A minibinder against a Bacteroidota acyl carrier protein dehydratase

The target is 3-hydroxymyristoyl/3-hydroxydecanoyl-(acyl carrier protein) dehydratase from Bacteroidota.

Target sequence: MITKDILPFIPQRAPFVMIDALLYVDDTTARTSFKAKADNVFNEDGFLAEAGLLENIAQTAAVGAGYNALKQGKPAPLGYIAAVKNFEVFSLPAINSEFITEIVTTGHVMNMQLISGKIVLKEELIAQCEMRIFIEPEVS

Starting binder sequence: MVTEEELVKVALEVKKKVKEGAPLSEPKELVREFQRVLRQLMKQGPEVDLGPFGKNVSLFPNINQ

Structure prediction before any mutation:
């Protein structure tokens, strides 16, 4: 457990926050937990839909980058999803289910962070993808 | 068939409704449309490439605009 106070490390705000806690972070890896409630904007018929899972993966990368930046005395960066590849959803988590997301940074090309993300519910892989995230340069 | 451009278009409508302070039900309806388009894109190929449209699909975050 690193922190449940995630807002300092990401740009997203209500109603689009998809992270409850940052569990682990190092130079390449970030791991988070999340439990979607019934009022979550991505709730579709009692399950957290694919767009919510995708956003959760992206925000896991963002919170890792934000935490590392703030530890170095730099502002948390802004970022955008540039591409999603091989997004596979094996099952959707029910609302009120807690799941764990882990991203591993596989590369950097200029302002692009390349990541591999996986979501696990009760020890079972439920979703995964590769993602290219554009990191916006510092606002001057 | 749908395109990445359609996904971005719906994302911008969601962002607009949130910026306008609409009740949560209004952006939620548009988010469902976003999810439908996303599902279709995922069926059409292994990659959803937002390229020059990526800034607009950094959607759901930004209160700083």
């Amino acid at each position: 457990m690193i922190t449940k106070d995630i807002l300092p490390f990401i740009p997203q705000r209500a109603p689009f926050v998809m992270i409850d806690a940052l569990l682990y972070v190092d130079d390449t890896t970030a791991r988070t937990s999340f439990k979607a409630k019934a009022d979550n904007v991505f709730n579709e018929d009692g399950f957290l839909a694919e767009a919510g899972l995708l956003e959760n993966i992206a925000q896991t990368a963002a919170v890792g980058a934000g935490y590392n930046a703030l530890k170095q005395g730099k502002p948390a960066p802004l970022g955008y999803i540039a591409a999603v590849k091989n997004f596979e959803v094996f099952s959707l988590p029910a609302i009120n289910s807690e799941f764990i997301t882990e991203i591993v940074t596989t590369g950097h090309v200029m302002n692009m962070q390349l990541i591999s993300g996986k979501i696990v519910l009760k020890e079972e892989l439920i979703a995964q993808c590769e993602m290219r995230i554009f990191i916006e340069p510092e606002v001057s | 068939m749908v395109t990445e451009e359609e996904l971005v278009k719906v994302a911008l409508e969601v962002k607009k409704k949130v910026k306008e302070g609409a009740p949560l039900s209004e952006p939620k309806e548009l988010v469902r449309e976003f999810q439908r388009v996303l599902r279709q894109l995922m069926k059409q190929g292994p990659e959803v490439d937002l390229g020059p449209f990526g800034k607009n699909v950094s959607l759901f975050p930004n209160i700083n605009q």

All structures and changes in binding described here come from computation, not from experiment.

The first step mutates Q to M at position 35 and M to W at position 42, in the binder's second helix. Q35 rests against target A49 and A51, and M42 against target F87. The variant scores below the starting design, which remains the current lead. It cannot be placed reliably on the target, so the cost could lie in the lost amide, the bulk of tryptophan or both.

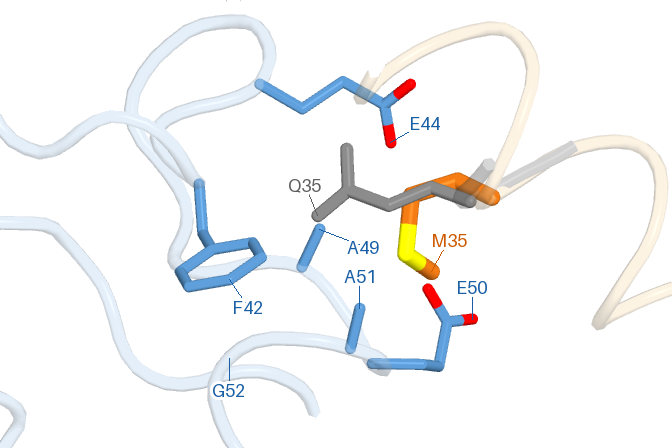
Q to M at position 35, with the old side chain gray, the new one orange and target residues, including A49, E50 and A51, blue. The close-ups each come from a single predicted structure, whose polar contacts are dashed; the discussion ignores those that don't recur across predictions.

Next comes P to F at position 46, a loop residue whose backbone hydrogen-bonds to that of target N86. The mutation is predicted to impair binding, and no dependable pose emerges. Proline restricts backbone motion and may hold this loop in shape just ahead of the binder's strand.

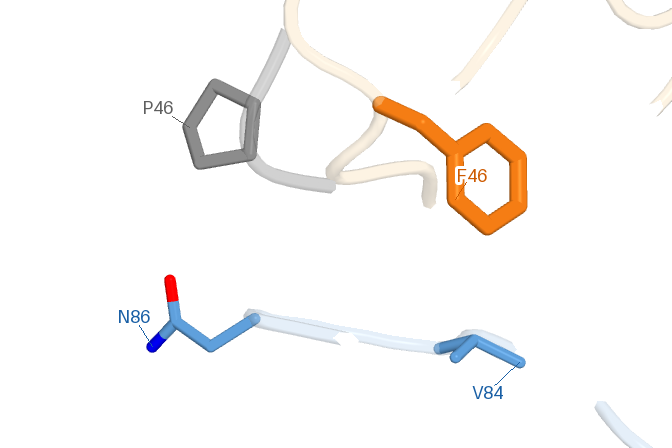
P to F at position 46 near target V84 and N86, with the variant laid onto the earlier pose.

The third step pairs L to R at position 24 with F to I at position 60. In the binder, helical L24 grazes target V41, while loop residue F60 lies against target F16, F42 and E55. The modelled interaction gets weaker, and the placement is uncertain. Isoleucine may fit the target's aromatic rings less well than phenylalanine, though the added charge could also contribute.

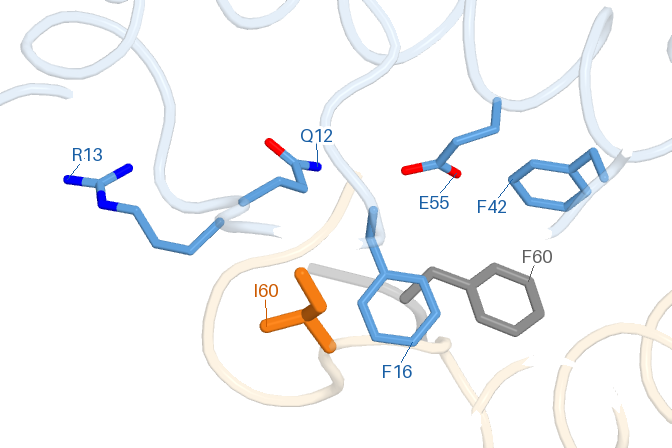
F to I at position 60, with target F16, F42 and E55.

Mutating R to Q at position 32 alters a second-helix residue in marginal contact with target E44. This is predicted to be neutral and is not kept. Glutamine finds no lasting partner, suggesting that the arginine's charge adds little.

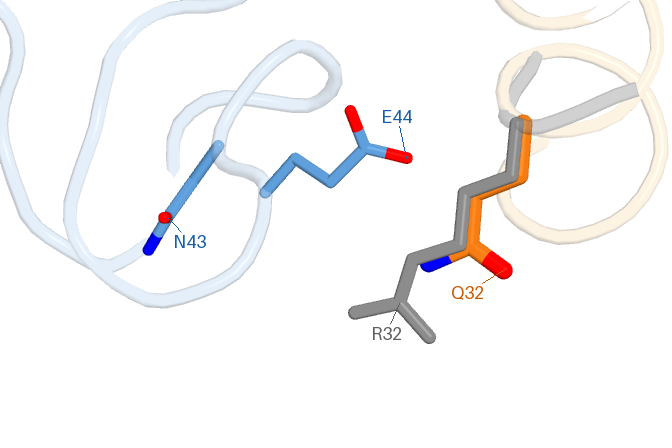
R to Q at position 32, beside target N43 and E44.

On the binder's strand, D to E at position 49 lengthens a side chain that forms a salt bridge with target R132. The variant scores level with the current lead, which stays in place. Glutamate makes the same bridge, so the pairing appears to tolerate either length.

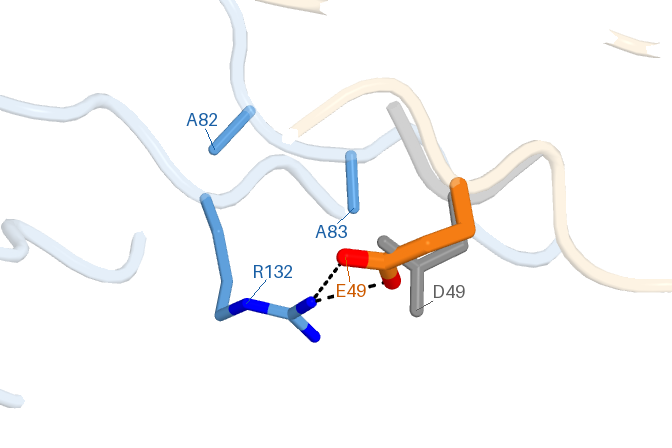
D to E at position 49, with target A82, A83 and R132.

The sixth step combines V to P at position 31, F to S at position 34 and S to G at position 58. The original residues contact target F42, A51 and Y80, respectively. The set is predicted to be strongly deleterious and yields no trustworthy pose. Proline could distort the second helix, serine removes hydrophobic surface from it, and glycine may loosen the loop, but their effects cannot be separated.

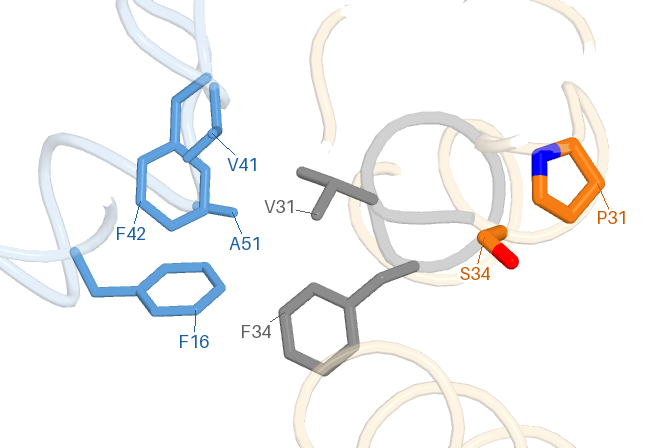
V to P at position 31 and F to S at position 34, laid onto the earlier pose near target F16, V41, F42 and A51.

E to S at position 47 is tried alongside I to Q at position 63. The binder's strand residue E47 leans on target K85, and its loop residue I63 brushes target P11 and R13. The pair is predicted to be harmless but is not adopted. Serine only skims target V84 and K85, while glutamine meets target R13 and makes a backbone hydrogen bond with P11. Both changes may be minor, or they may offset each other.

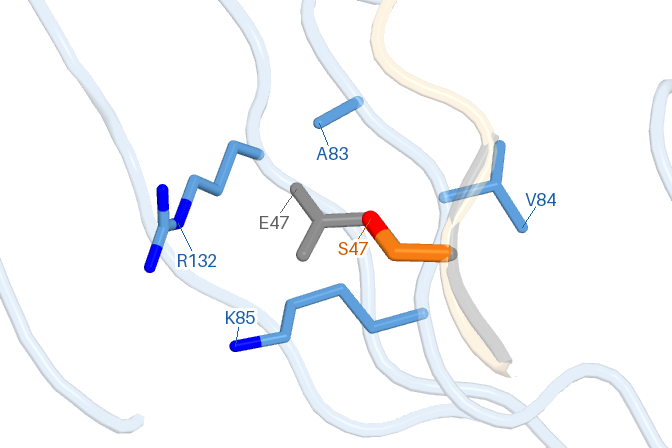
E to S at position 47, with target A83, V84, K85 and R132.

The eighth step alters loop residues: L to A at position 50, K to M at position 55 and F to N at position 60. L50 sits against target I81 and A82 and bonds to the A82 backbone, K55 contacts target Y80, and F60 meets target F16, F42 and E55. The variant scores below the current lead, with its position on the target unresolved. Loss of hydrophobic bulk at positions 50 and 60 is a plausible cause, although no mutation is isolated.

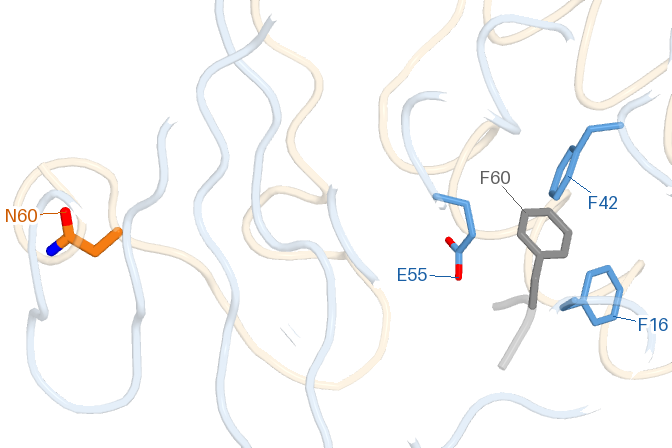
F to N at position 60, laid onto the earlier pose beside target F16, F42 and E55.

L to I at position 38 then accompanies K to R at position 55. The helical leucine nestles against target E50, A51 and L54, and the lysine against target Y80. Together the mutations are predicted to be harmful. There is no reliable structure to explain this, but isoleucine branches closer to the backbone and may suit the helix or its contacts less well.

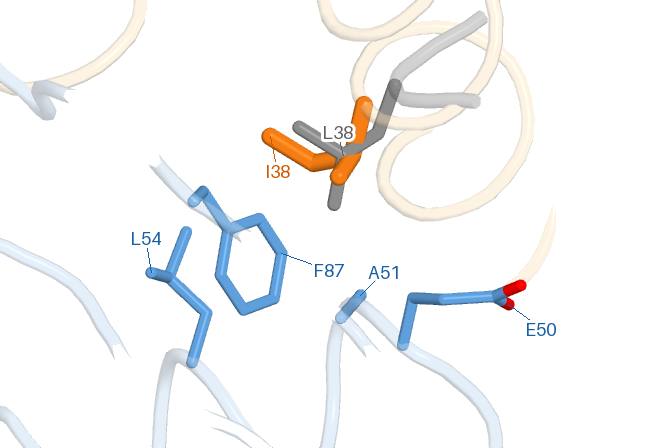
L to I at position 38, with target E50, A51, L54 and F87.

I to V at position 63 shortens the side chain that brushes target P11 and R13. The modelled interaction is essentially unchanged, and the starting design is still the current lead. Valine settles against target R13, a contact that seems to count for little.

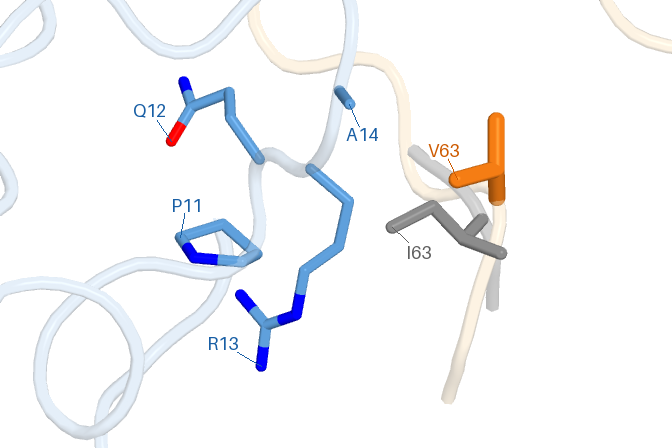
I to V at position 63, near target P11, Q12 and R13.

The eleventh step is V to I at position 48, where the binder's strand pairs by backbone hydrogen bonding with target V84. It is predicted to improve binding, and the variant becomes the current lead. The backbone bond persists, binder M42 gains contact with target E50, and binder E47 no longer leans on target K85. The larger side chain may subtly reseat the binder, though its own contacts do not explain the gain.

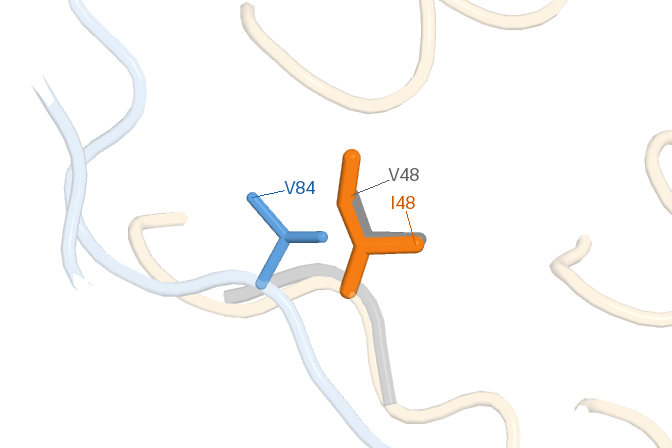
V to I at position 48, opposite target V84.

V to I at position 14 is combined with P to I at position 27. V14, in the binder's first helix, contacts target F16, while P27, in the second, has no consistent partner. The modelled interaction gets stronger, and both mutations are carried forward. I27 now presses on target F16, I14 touches it only lightly, and a salt bridge between binder R32 and target E44, present in the preceding lead, disappears. Replacing proline may both steady the helix and cover the aromatic ring, but the gain belongs to the pair.

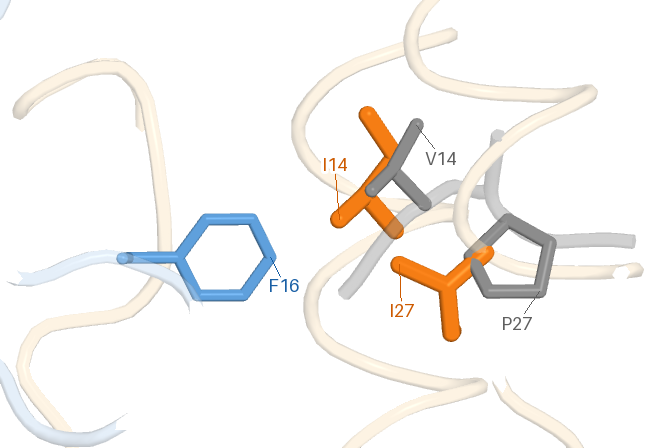
V to I at position 14 and P to I at position 27, with target F16.

P to T at position 61 changes a loop residue that also lies on target F16. The result is predicted to be neutral, and proline stays. Threonine contacts target P11 and Q12 instead, perhaps an even exchange.

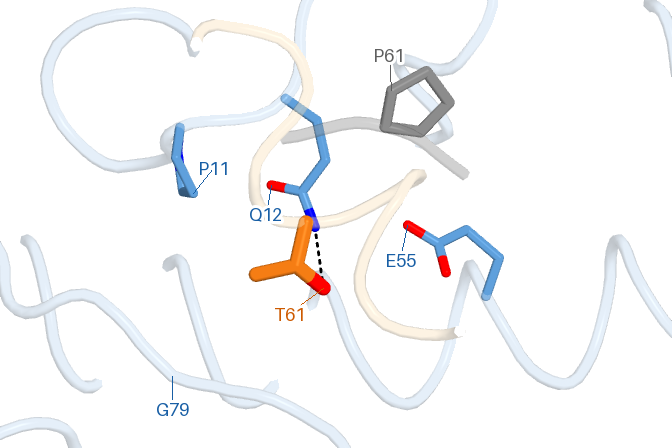
P to T at position 61 near target P11 and Q12, with the old binder laid onto the new pose.

I to L at position 63 reshapes the residue at the fringe of target P11 and R13. The variant scores about the same as the current lead and is set aside. Leucine makes no persistent contact, again suggesting that this position matters little.

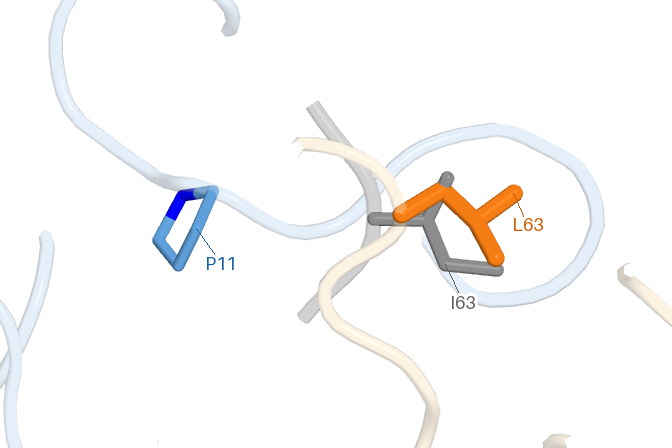
I to L at position 63, with target P11.

The fifteenth step brings R to Q at position 39, F to P at position 53 and N to V at position 62. Helical R39 forms salt bridges with target E44 and E50. In the binder's loop, F53 has no regular partner and N62 rests on target P11. The combination is predicted to be beneficial and becomes the current lead.

Binder Q39 stays against target E50 and hydrogen-bonds to it, and binder Q35 gains a bond to the E50 backbone. The new proline meets target F134, while the valine has no stable contact. Lost from the preceding model are the salt bridge of binder E47 to target R132, the backbone bond of binder G51 to target A82, and the contact of binder K55 with target Y80. Better hydrogen bonding around E50 and a stiffer loop against F134 may outweigh these losses, though no single mutation can be credited.

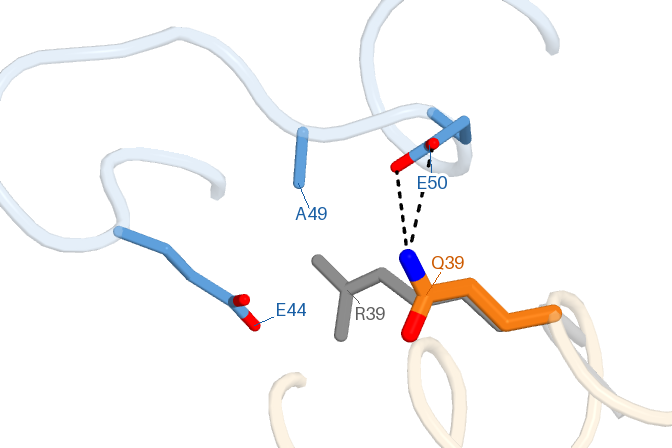
R to Q at position 39, with target E44, A49 and E50.

Another step joins R to V at position 32, E to V at position 47 and D to T at position 49. The old residues make only glancing contacts in the current lead: R32 with target E44, E47 with target A83, V84, K85 and R132, and D49 with target A82, A83 and R132. The set is predicted to impair binding and is dropped. V32 still grazes target E44, V47 lies against target K85, and T49 skims target A82 and A83, while binder K28 gains hydrogen bonds to the backbone of target V41 and N43. These contacts do not readily explain the result, but removing both acids may cost attraction to the target's basic K85 and R132.

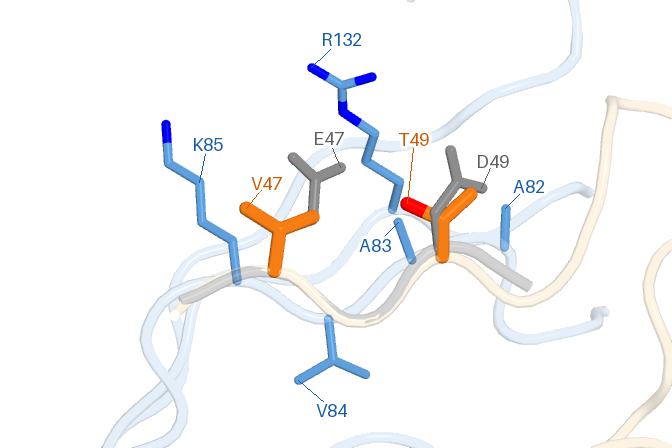
E to V at position 47 and D to T at position 49, with target A82 through K85 and R132.

L to K at position 38 is tried with E to D at position 47. The leucine sits among target E50, A51 and L54, and the glutamate lightly touches target A83 through K85 and R132. The variant scores far below the current lead and has no credible pose. Burying a charge in place of leucine is a likely cause, although the shorter acid may share responsibility.

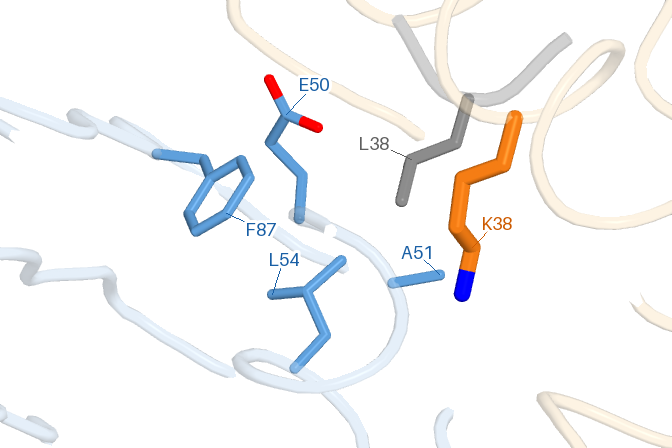
L to K at position 38, with target E50, A51, L54 and F87.

The best design is the one from the fifteenth step, carrying I14, I27, Q39, I48, P53 and V62. It scores far above the start, and its interface is predicted with confidence.

Final binder sequence: MVTEEELVKVALEIKKKVKEGAPLSEIKELVREFQRVLQQLMKQGPEIDLGPPGKNVSLFPVINQ

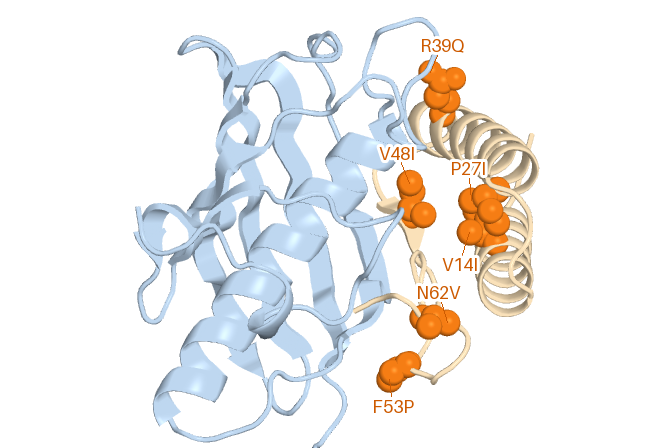
The final complex, with the target pale blue, the binder pale orange and side chains that differ from the start as orange spheres.

The predictions favor hydrophobic cover for target F16 and F42, supplied by binder I14, I27, V31, P61 and the aromatic F60. Along target A51, L54 and F87, they favor a helix presenting nonpolar F34, L38 and M42, with the amides of Q35 and Q39 hydrogen-bonding to target E50. Binder P46, I48 and L50 pair through their backbones with target N86, V84 and A82, isoleucine being preferred to valine at position 48, and binder P53 rests on target F134.

Binder position 63 tolerates varied side chains, and positions 32 and 61 each accept a neutral polar one. The predictions disfavor phenylalanine in place of P46. On the less direct evidence of combined mutations, they also argue against proline within the second helix, smaller side chains at positions 34, 50 and 60, replacing L38, exchanging Q35 and M42 for methionine and tryptophan, and removing both acids from the binder's strand.